# Minibinder mutations against a Bacillales AAA family ATPase

The target was an AAA family ATPase from Bacillales.

Target sequence: MHDIKKSVAVYLISGPLGVGKSTVSKTLANAMNQCAWIEGDLLLHIYRGETEPPWEERLRLAWLNISAVTRNLLRNGLDVVIDFVVEDELQWFYDQLSDLDATLHYVVLHAEPDTLTDRLNQRGDVQYIHRSLFLRNKLMASPTNERFLLDADRKRPEELAEEIVKDARFRIQGCSFP

Starting binder: GFDLNYRFKTKQEKFDFIFEQFFEAVREYLPGYSEDQAERLLYDFVLRYYKKVKTVKEVLAAIEAYIAAQLAWLASQ

The two are predicted to dock like this:
Amino acid sequence: MHDIKKSVAVYLISGPLGVGKSTVSKTLANAMNQCAWIEGDLLLHIYRGETEPPWEERLRLAWLNISAVTRNLLRNGLDVVIDFVVEDELQWFYDQLSDLDATLHYVVLHAEPDTLTDRLNQRGDVQYIHRSLFLRNKLMASPTNERFLLDADRKRPEELAEEIVKDARFRIQGCSFP
Amino acid sequence: GFDLNYRFKTKQEKFDFIFEQFFEAVREYLPGYSEDQAERLLYDFVLRYYKKVKTVKEVLAAIEAYIAAQLAWLASQ
């Protein structure tokens, strides 16, 4: 399975609902030579039956599963792009990759409140506007995220993907964050 | 989706009522939860129930069921 070894990278793309995480992530993944694209929200919605695990457990399991899948893909020489809202999990996720020869890039997409509202309305997802705006404010206020913020209002997905790859500010360096 | 047209003048007024009822239930039955935790639970509640219930009565019953399930999970930890 390890015919040709190259440096592998993980791109973790965060941001509020409606900001364009999936579009940017898909665009980025399609531009790479060998890449897996993980839509993290899908791992929250795999449960069936009369009862589902509560939110805390589903979120915990989603991160455990994302980490396990990412590790397997990296060990097999693929880059990984992950689209998932990151709130308090960044340091933990970085630590899960610390024994691998991989670089982690972290991006927090943001947009104006009106942009998020309009996009969610157009998708028929008005029920998520409240959560989107709450997340926007939380993510932009976090000192940990400040370096990783990327304005998605005024750039095409291709421009954003190119910036994510080329700008060293998105690369995580060291074991601790501010 | 929630059938909010019956009792309220605007869609926003309808969401505000339901979300405040949810937050009141969190404050009463899960008093140790922060605003951030309550917002996460609200998002989960919307994911689970938005397409399943319509009337205000059904939504309020769904809030009670959701909170009861959360309490049962906490008791099992």

Nothing here was tested at the bench: the structures and all effects on binding are a model's predictions.

## The binder's second helix and the target surface it faces

The first design carried D36G, in the binder's second helix, and ranked lower than the starting sequence. D36 had rested against target K138 and formed a salt bridge with it, although it also sat near the target's acidic E87 and D88. Glycine kept only a glancing contact with target F134. Elsewhere, binder R40 picked up contacts with target E56 and L59, while binder L47 lost target H45. The missing salt bridge was a likely cause of the drop, and glycine's flexibility may also have loosened the helix. The starting sequence remained the parent.

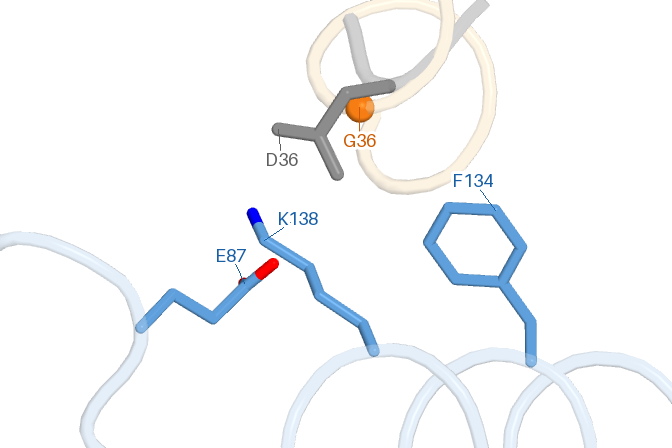
D36G beside target E87, F134 and K138, with the old side chain in gray, the new one in orange and target residues in blue. Dashes in these pictures mark polar contacts in a single prediction; the text counts only contacts that most of the models share.

Y43V, further along the same helix, was heavily disfavored by the calculation. In the parent, the tyrosine lay among target L17, W55, Y128 and R131. With valine, the model could not place the binder reliably, so there were no new contacts to compare. A short, branched side chain presumably could not fill the space that the ring had occupied between those residues.

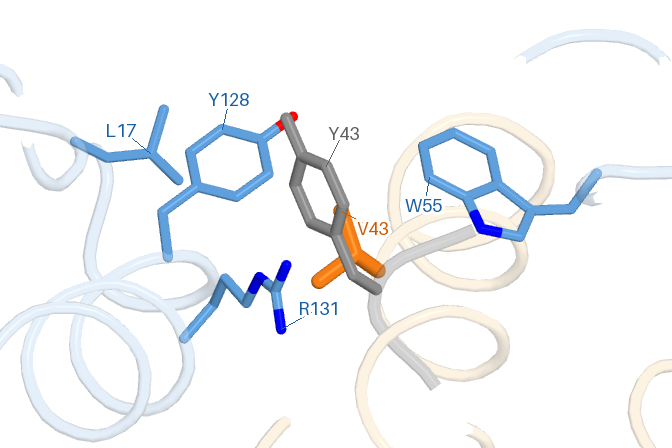
Y43V with target L17, W55, Y128 and R131.

With E35Q, near the start of the second helix, the ranking was essentially unchanged. The glutamate had leaned on target F134, which the glutamine only brushed. Nearby, binder R40 traded its salt bridge with target D88 for one with E56 and moved away from R131. Binder E35 had no salt bridge to lose, which may be why its charge was dispensable. The mutation was not carried forward.

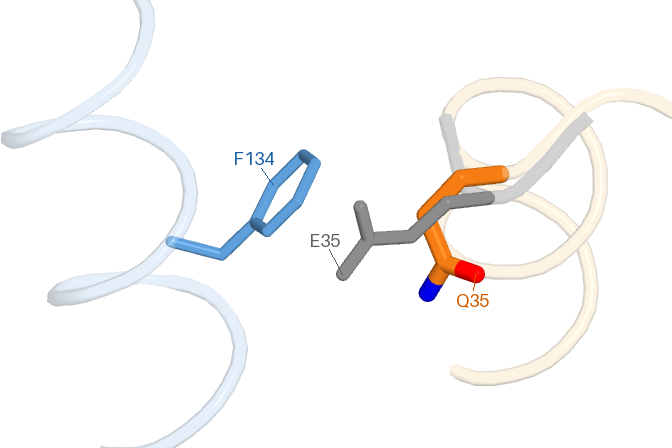
E35Q next to target F134.

L47F, toward the far end of the second helix, made predicted binding stronger. Leucine had touched target H45 and Y128, whereas phenylalanine kept only H45. The binder's first helix also changed its contacts: K11 gained a hydrogen bond to the backbone of target G124, and both K11 and Q12 met target V126. In exchange, binder F15 lost V126, and binder E39 no longer lay snugly against target H130. The contacts at position 47 did not explain the gain by themselves, though the changes in the first helix may have contributed. This design became the parent.

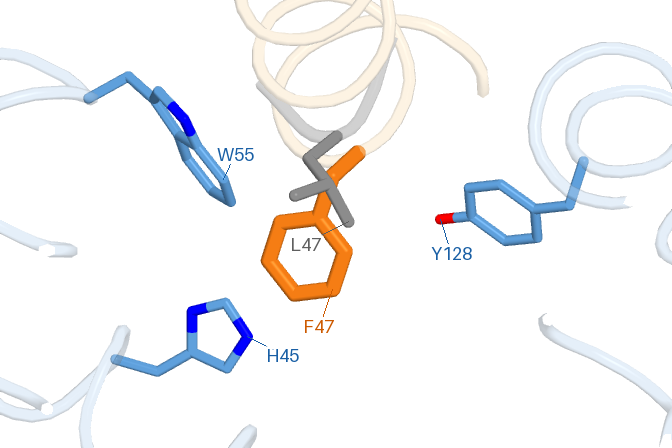
L47F with target H45, W55 and Y128.

D36Y ranked lower than this new parent. The tyrosine lay against target F134 and K138, and binder E39 gained a contact with target R131, but the aspartate's salt bridge to K138 was gone. A large ring and a glycine had now both been disfavored here. The simplest reading was that position 36 needed a negative charge opposite the lysine, and that covering more surface did not make up for it.

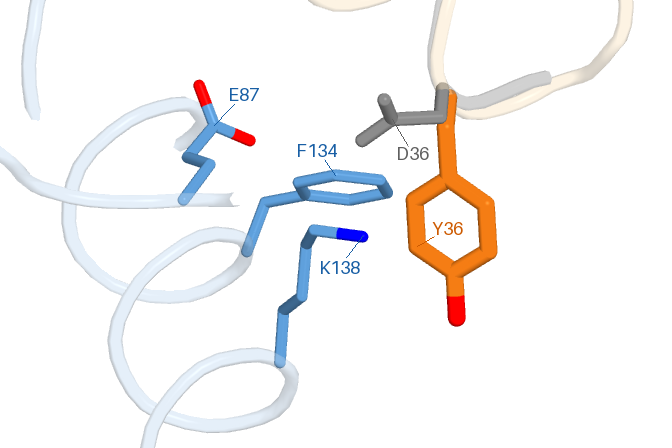
D36Y near target E87, F134 and K138.

The calculation favored Y50F, late in the second helix. Both rings rested against target Q127, so removing the hydroxyl left that contact in place. Elsewhere, binder E39 settled back against target H130, and binder K11 lost its contact with target V126. The tyrosine had made no hydrogen bond to the target, and an unpaired polar group can be costly to shield from water, but the contacts gave no firm explanation. The parent now carried L47F+Y50F.

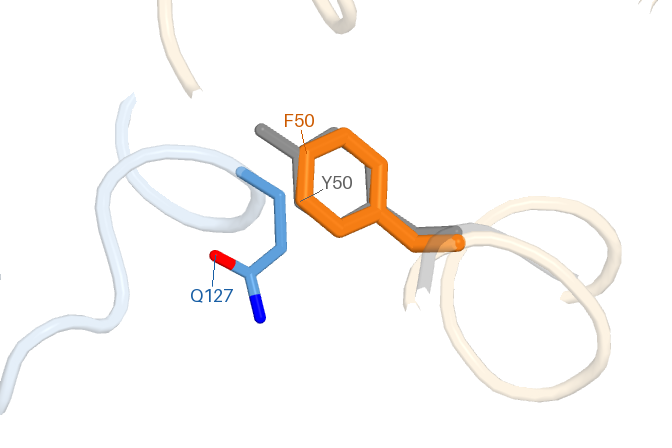
Y50F beside target Q127.

## The third helix, away from the contact surface

A61D, in the binder's third helix, ranked about level with the parent. Neither alanine nor aspartate made a lasting contact with the target. There were indirect shifts, with binder L41 reaching target W55 and binder D36 coming near the like charge of target D88. A position outside the interface plausibly had little influence on the ranking, and the parent kept its alanine.

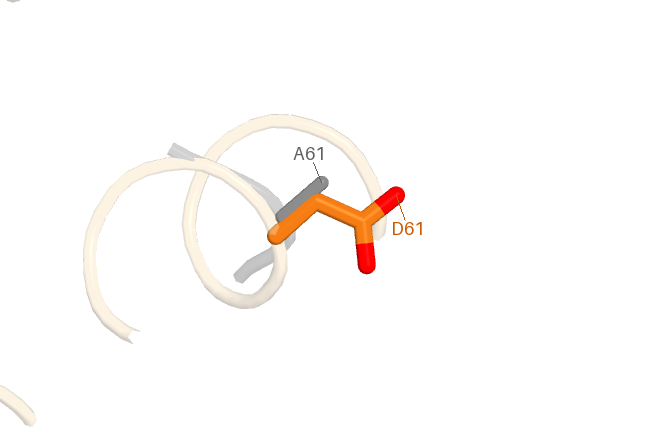
A61D on the binder, with no target residue near enough to be drawn.

## The second helix opposite target H45, W55 and R131

F47I left predicted binding about where it had been. Isoleucine touched target H45, as the phenylalanine did, and also reached target Y128. These were the same partners that leucine had in the starting design, so the contacts could not explain why isoleucine matched phenylalanine when leucine had fallen short. The two comparisons also used different parents, since Y50F had been added in between. F47 stayed.

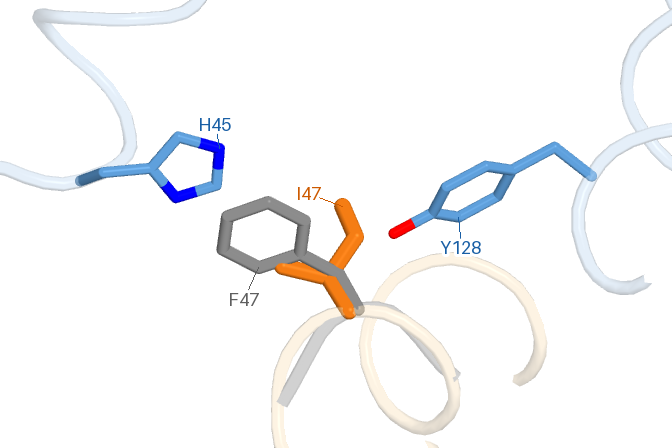
F47I with target H45 and Y128.

The charge reversal R40D ranked higher than the parent. Arginine had formed salt bridges with target E87 and D88, but it also sat close to the positive charges of target R131 and K138. Aspartate kept the contact with target W55 and formed a salt bridge with R131, at the price of lying near E87. Binder E39 also gained a backbone-mediated hydrogen bond with R131, binder D36 was no longer close to E87, and binder E35 lost its contact with target F134.

This patch of the target carried both charges, so either residue met some attraction and some repulsion. Pairing with target R131 appeared to be worth more than pairing with the acids, which a glance at the arginine's salt bridges would not have suggested. The parent became R40D+L47F+Y50F.

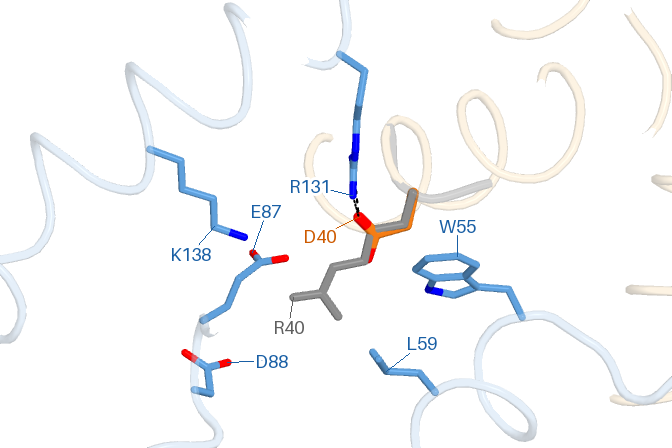
R40D among target W55, L59, E87, D88, R131 and K138.

Predicted binding was weaker with D40P. Proline still touched target W55 but could not form the salt bridge to R131. Binder E39 took up a salt bridge with that arginine instead, while losing its hydrogen bonds with target H130 and R131. The result fitted a preference for an acid at position 40, although proline also lacks the backbone NH that a helix uses for hydrogen bonding, and the two effects could not be separated. D40 was retained.

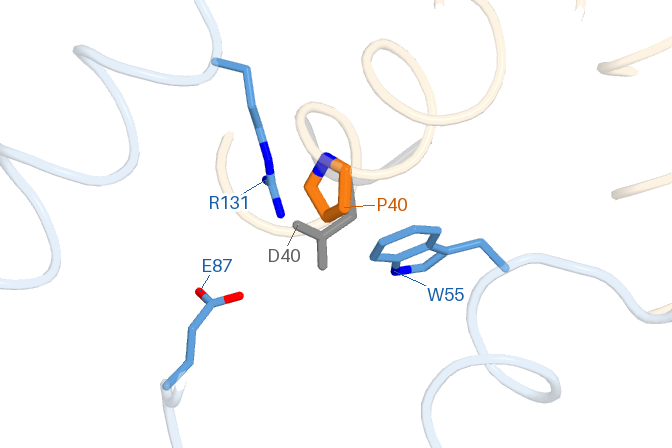
D40P with target W55, E87 and R131.

Next door, E39R was disfavored. Arginine lay against target H130 and F134 just as glutamate had, but it lost the hydrogen bond to H130 and the backbone-mediated one with R131. Those polar contacts probably accounted for the glutamate's advantage, and a positive charge near target R131 may have added to the cost. The parent kept E39.

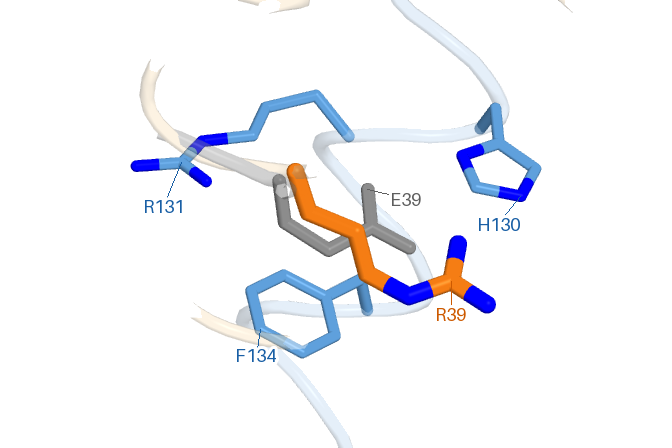
E39R beside target H130, R131 and F134.

F47V made no appreciable difference to the ranking and was not adopted. Valine gave up target H45 and touched Y128 instead. With both isoleucine and valine matching phenylalanine, neither an aromatic ring nor the H45 contact seemed essential at binder position 47. The earlier advantage of phenylalanine over leucine therefore could not be put down simply to size.

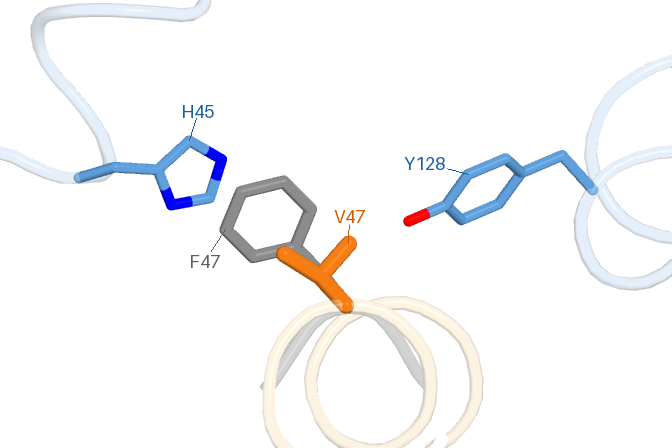
F47V near target H45 and Y128.

The Y43F design ranked on a par with the parent. Phenylalanine preserved the tyrosine's contacts with target L17, W55, Y128 and R131. Set beside the large loss with valine, this suggested that the ring did the work at this position and the hydroxyl added little. Y43 remained in the parent.

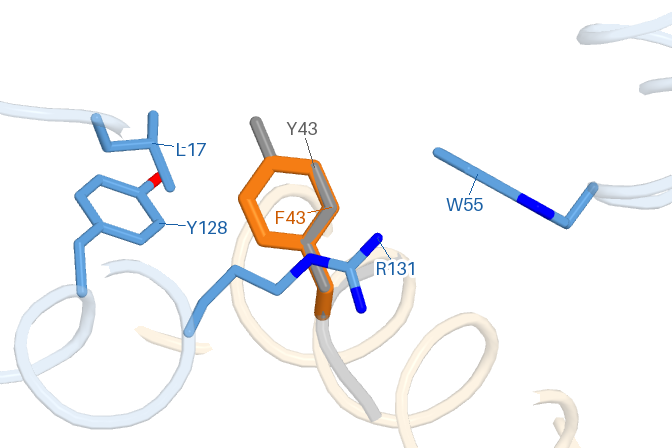
Y43F among target L17, W55, Y128 and R131.

## Around target P54 to R58

D44A, in the middle of the second helix, was neither favored nor disfavored. Alanine stayed in contact with target W55 but lost the aspartate's salt bridge to target R58. Meanwhile, binder R48 gained hydrogen bonds to the backbone of target G49 and E50. These may have compensated, or the salt bridge may have been worth little to begin with, as is common when water competes for the charges. The mutation was not kept.

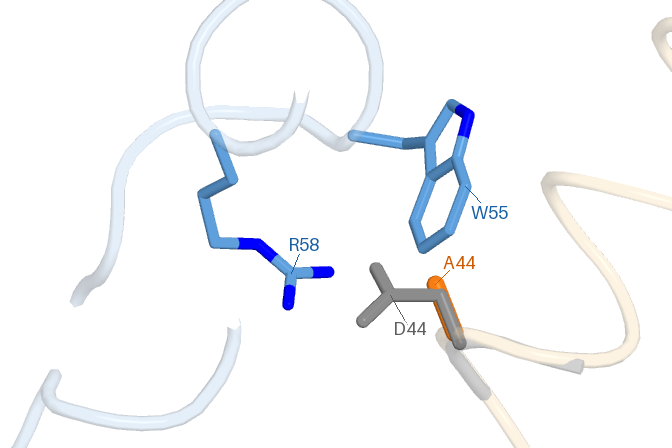
D44A with target W55 and R58.

Q70N, in the third helix, gave about the same predicted binding as the parent. Glutamine had formed a hydrogen bond with target E56, whereas the shorter asparagine only grazed P54 and E56. Binder W73 also lost its contact with E56. Since these losses had no clear cost, this edge of the interface probably contributed little, and the parent was left as it was.

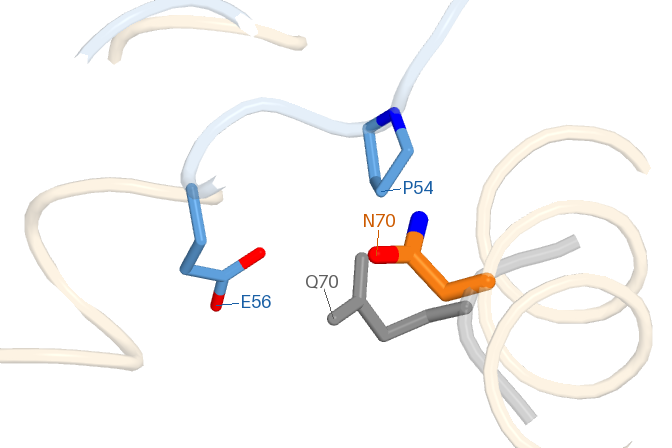
Q70N beside target P54 and E56.

## The interface as a whole

The best design carried R40D+L47F+Y50F. It ranked far higher than the starting sequence, and its interface was predicted with confidence.

Final binder: GFDLNYRFKTKQEKFDFIFEQFFEAVREYLPGYSEDQAEDLLYDFVFRYFKKVKTVKEVLAAIEAYIAAQLAWLASQ

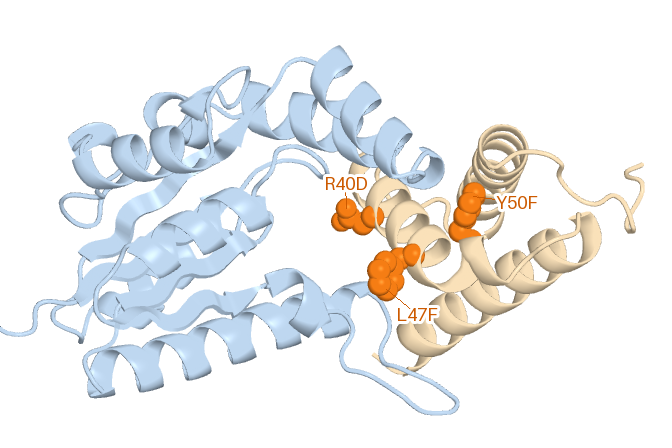
The whole final complex, with the target in pale blue, the binder in pale orange and the side chains that differ from the start as orange spheres.

The predictions favored a binder whose second helix carried the interface, with an aromatic ring at position 43, either tyrosine or phenylalanine, set among target L17, W55, Y128 and R131. They also favored a run of acids along that helix: D36 for target K138, E39 for target H130 and D40 for target R131. Further along, phenylalanine was preferred to tyrosine at binder position 50, against target Q127. At position 47, phenylalanine ranked above leucine, while isoleucine and valine did about as well as phenylalanine in later parents.

Binder positions 35, 44, 61 and 70 each tolerated the one substitution tried. The first helix's contacts with target G124, V126, Q127 and H130 were never tested by mutation, so their weight remained unknown. The changes to avoid, by these predictions, were shrinking the ring at 43 to valine, removing the acid at 36, placing arginine at 39 or 40, and putting proline at 40.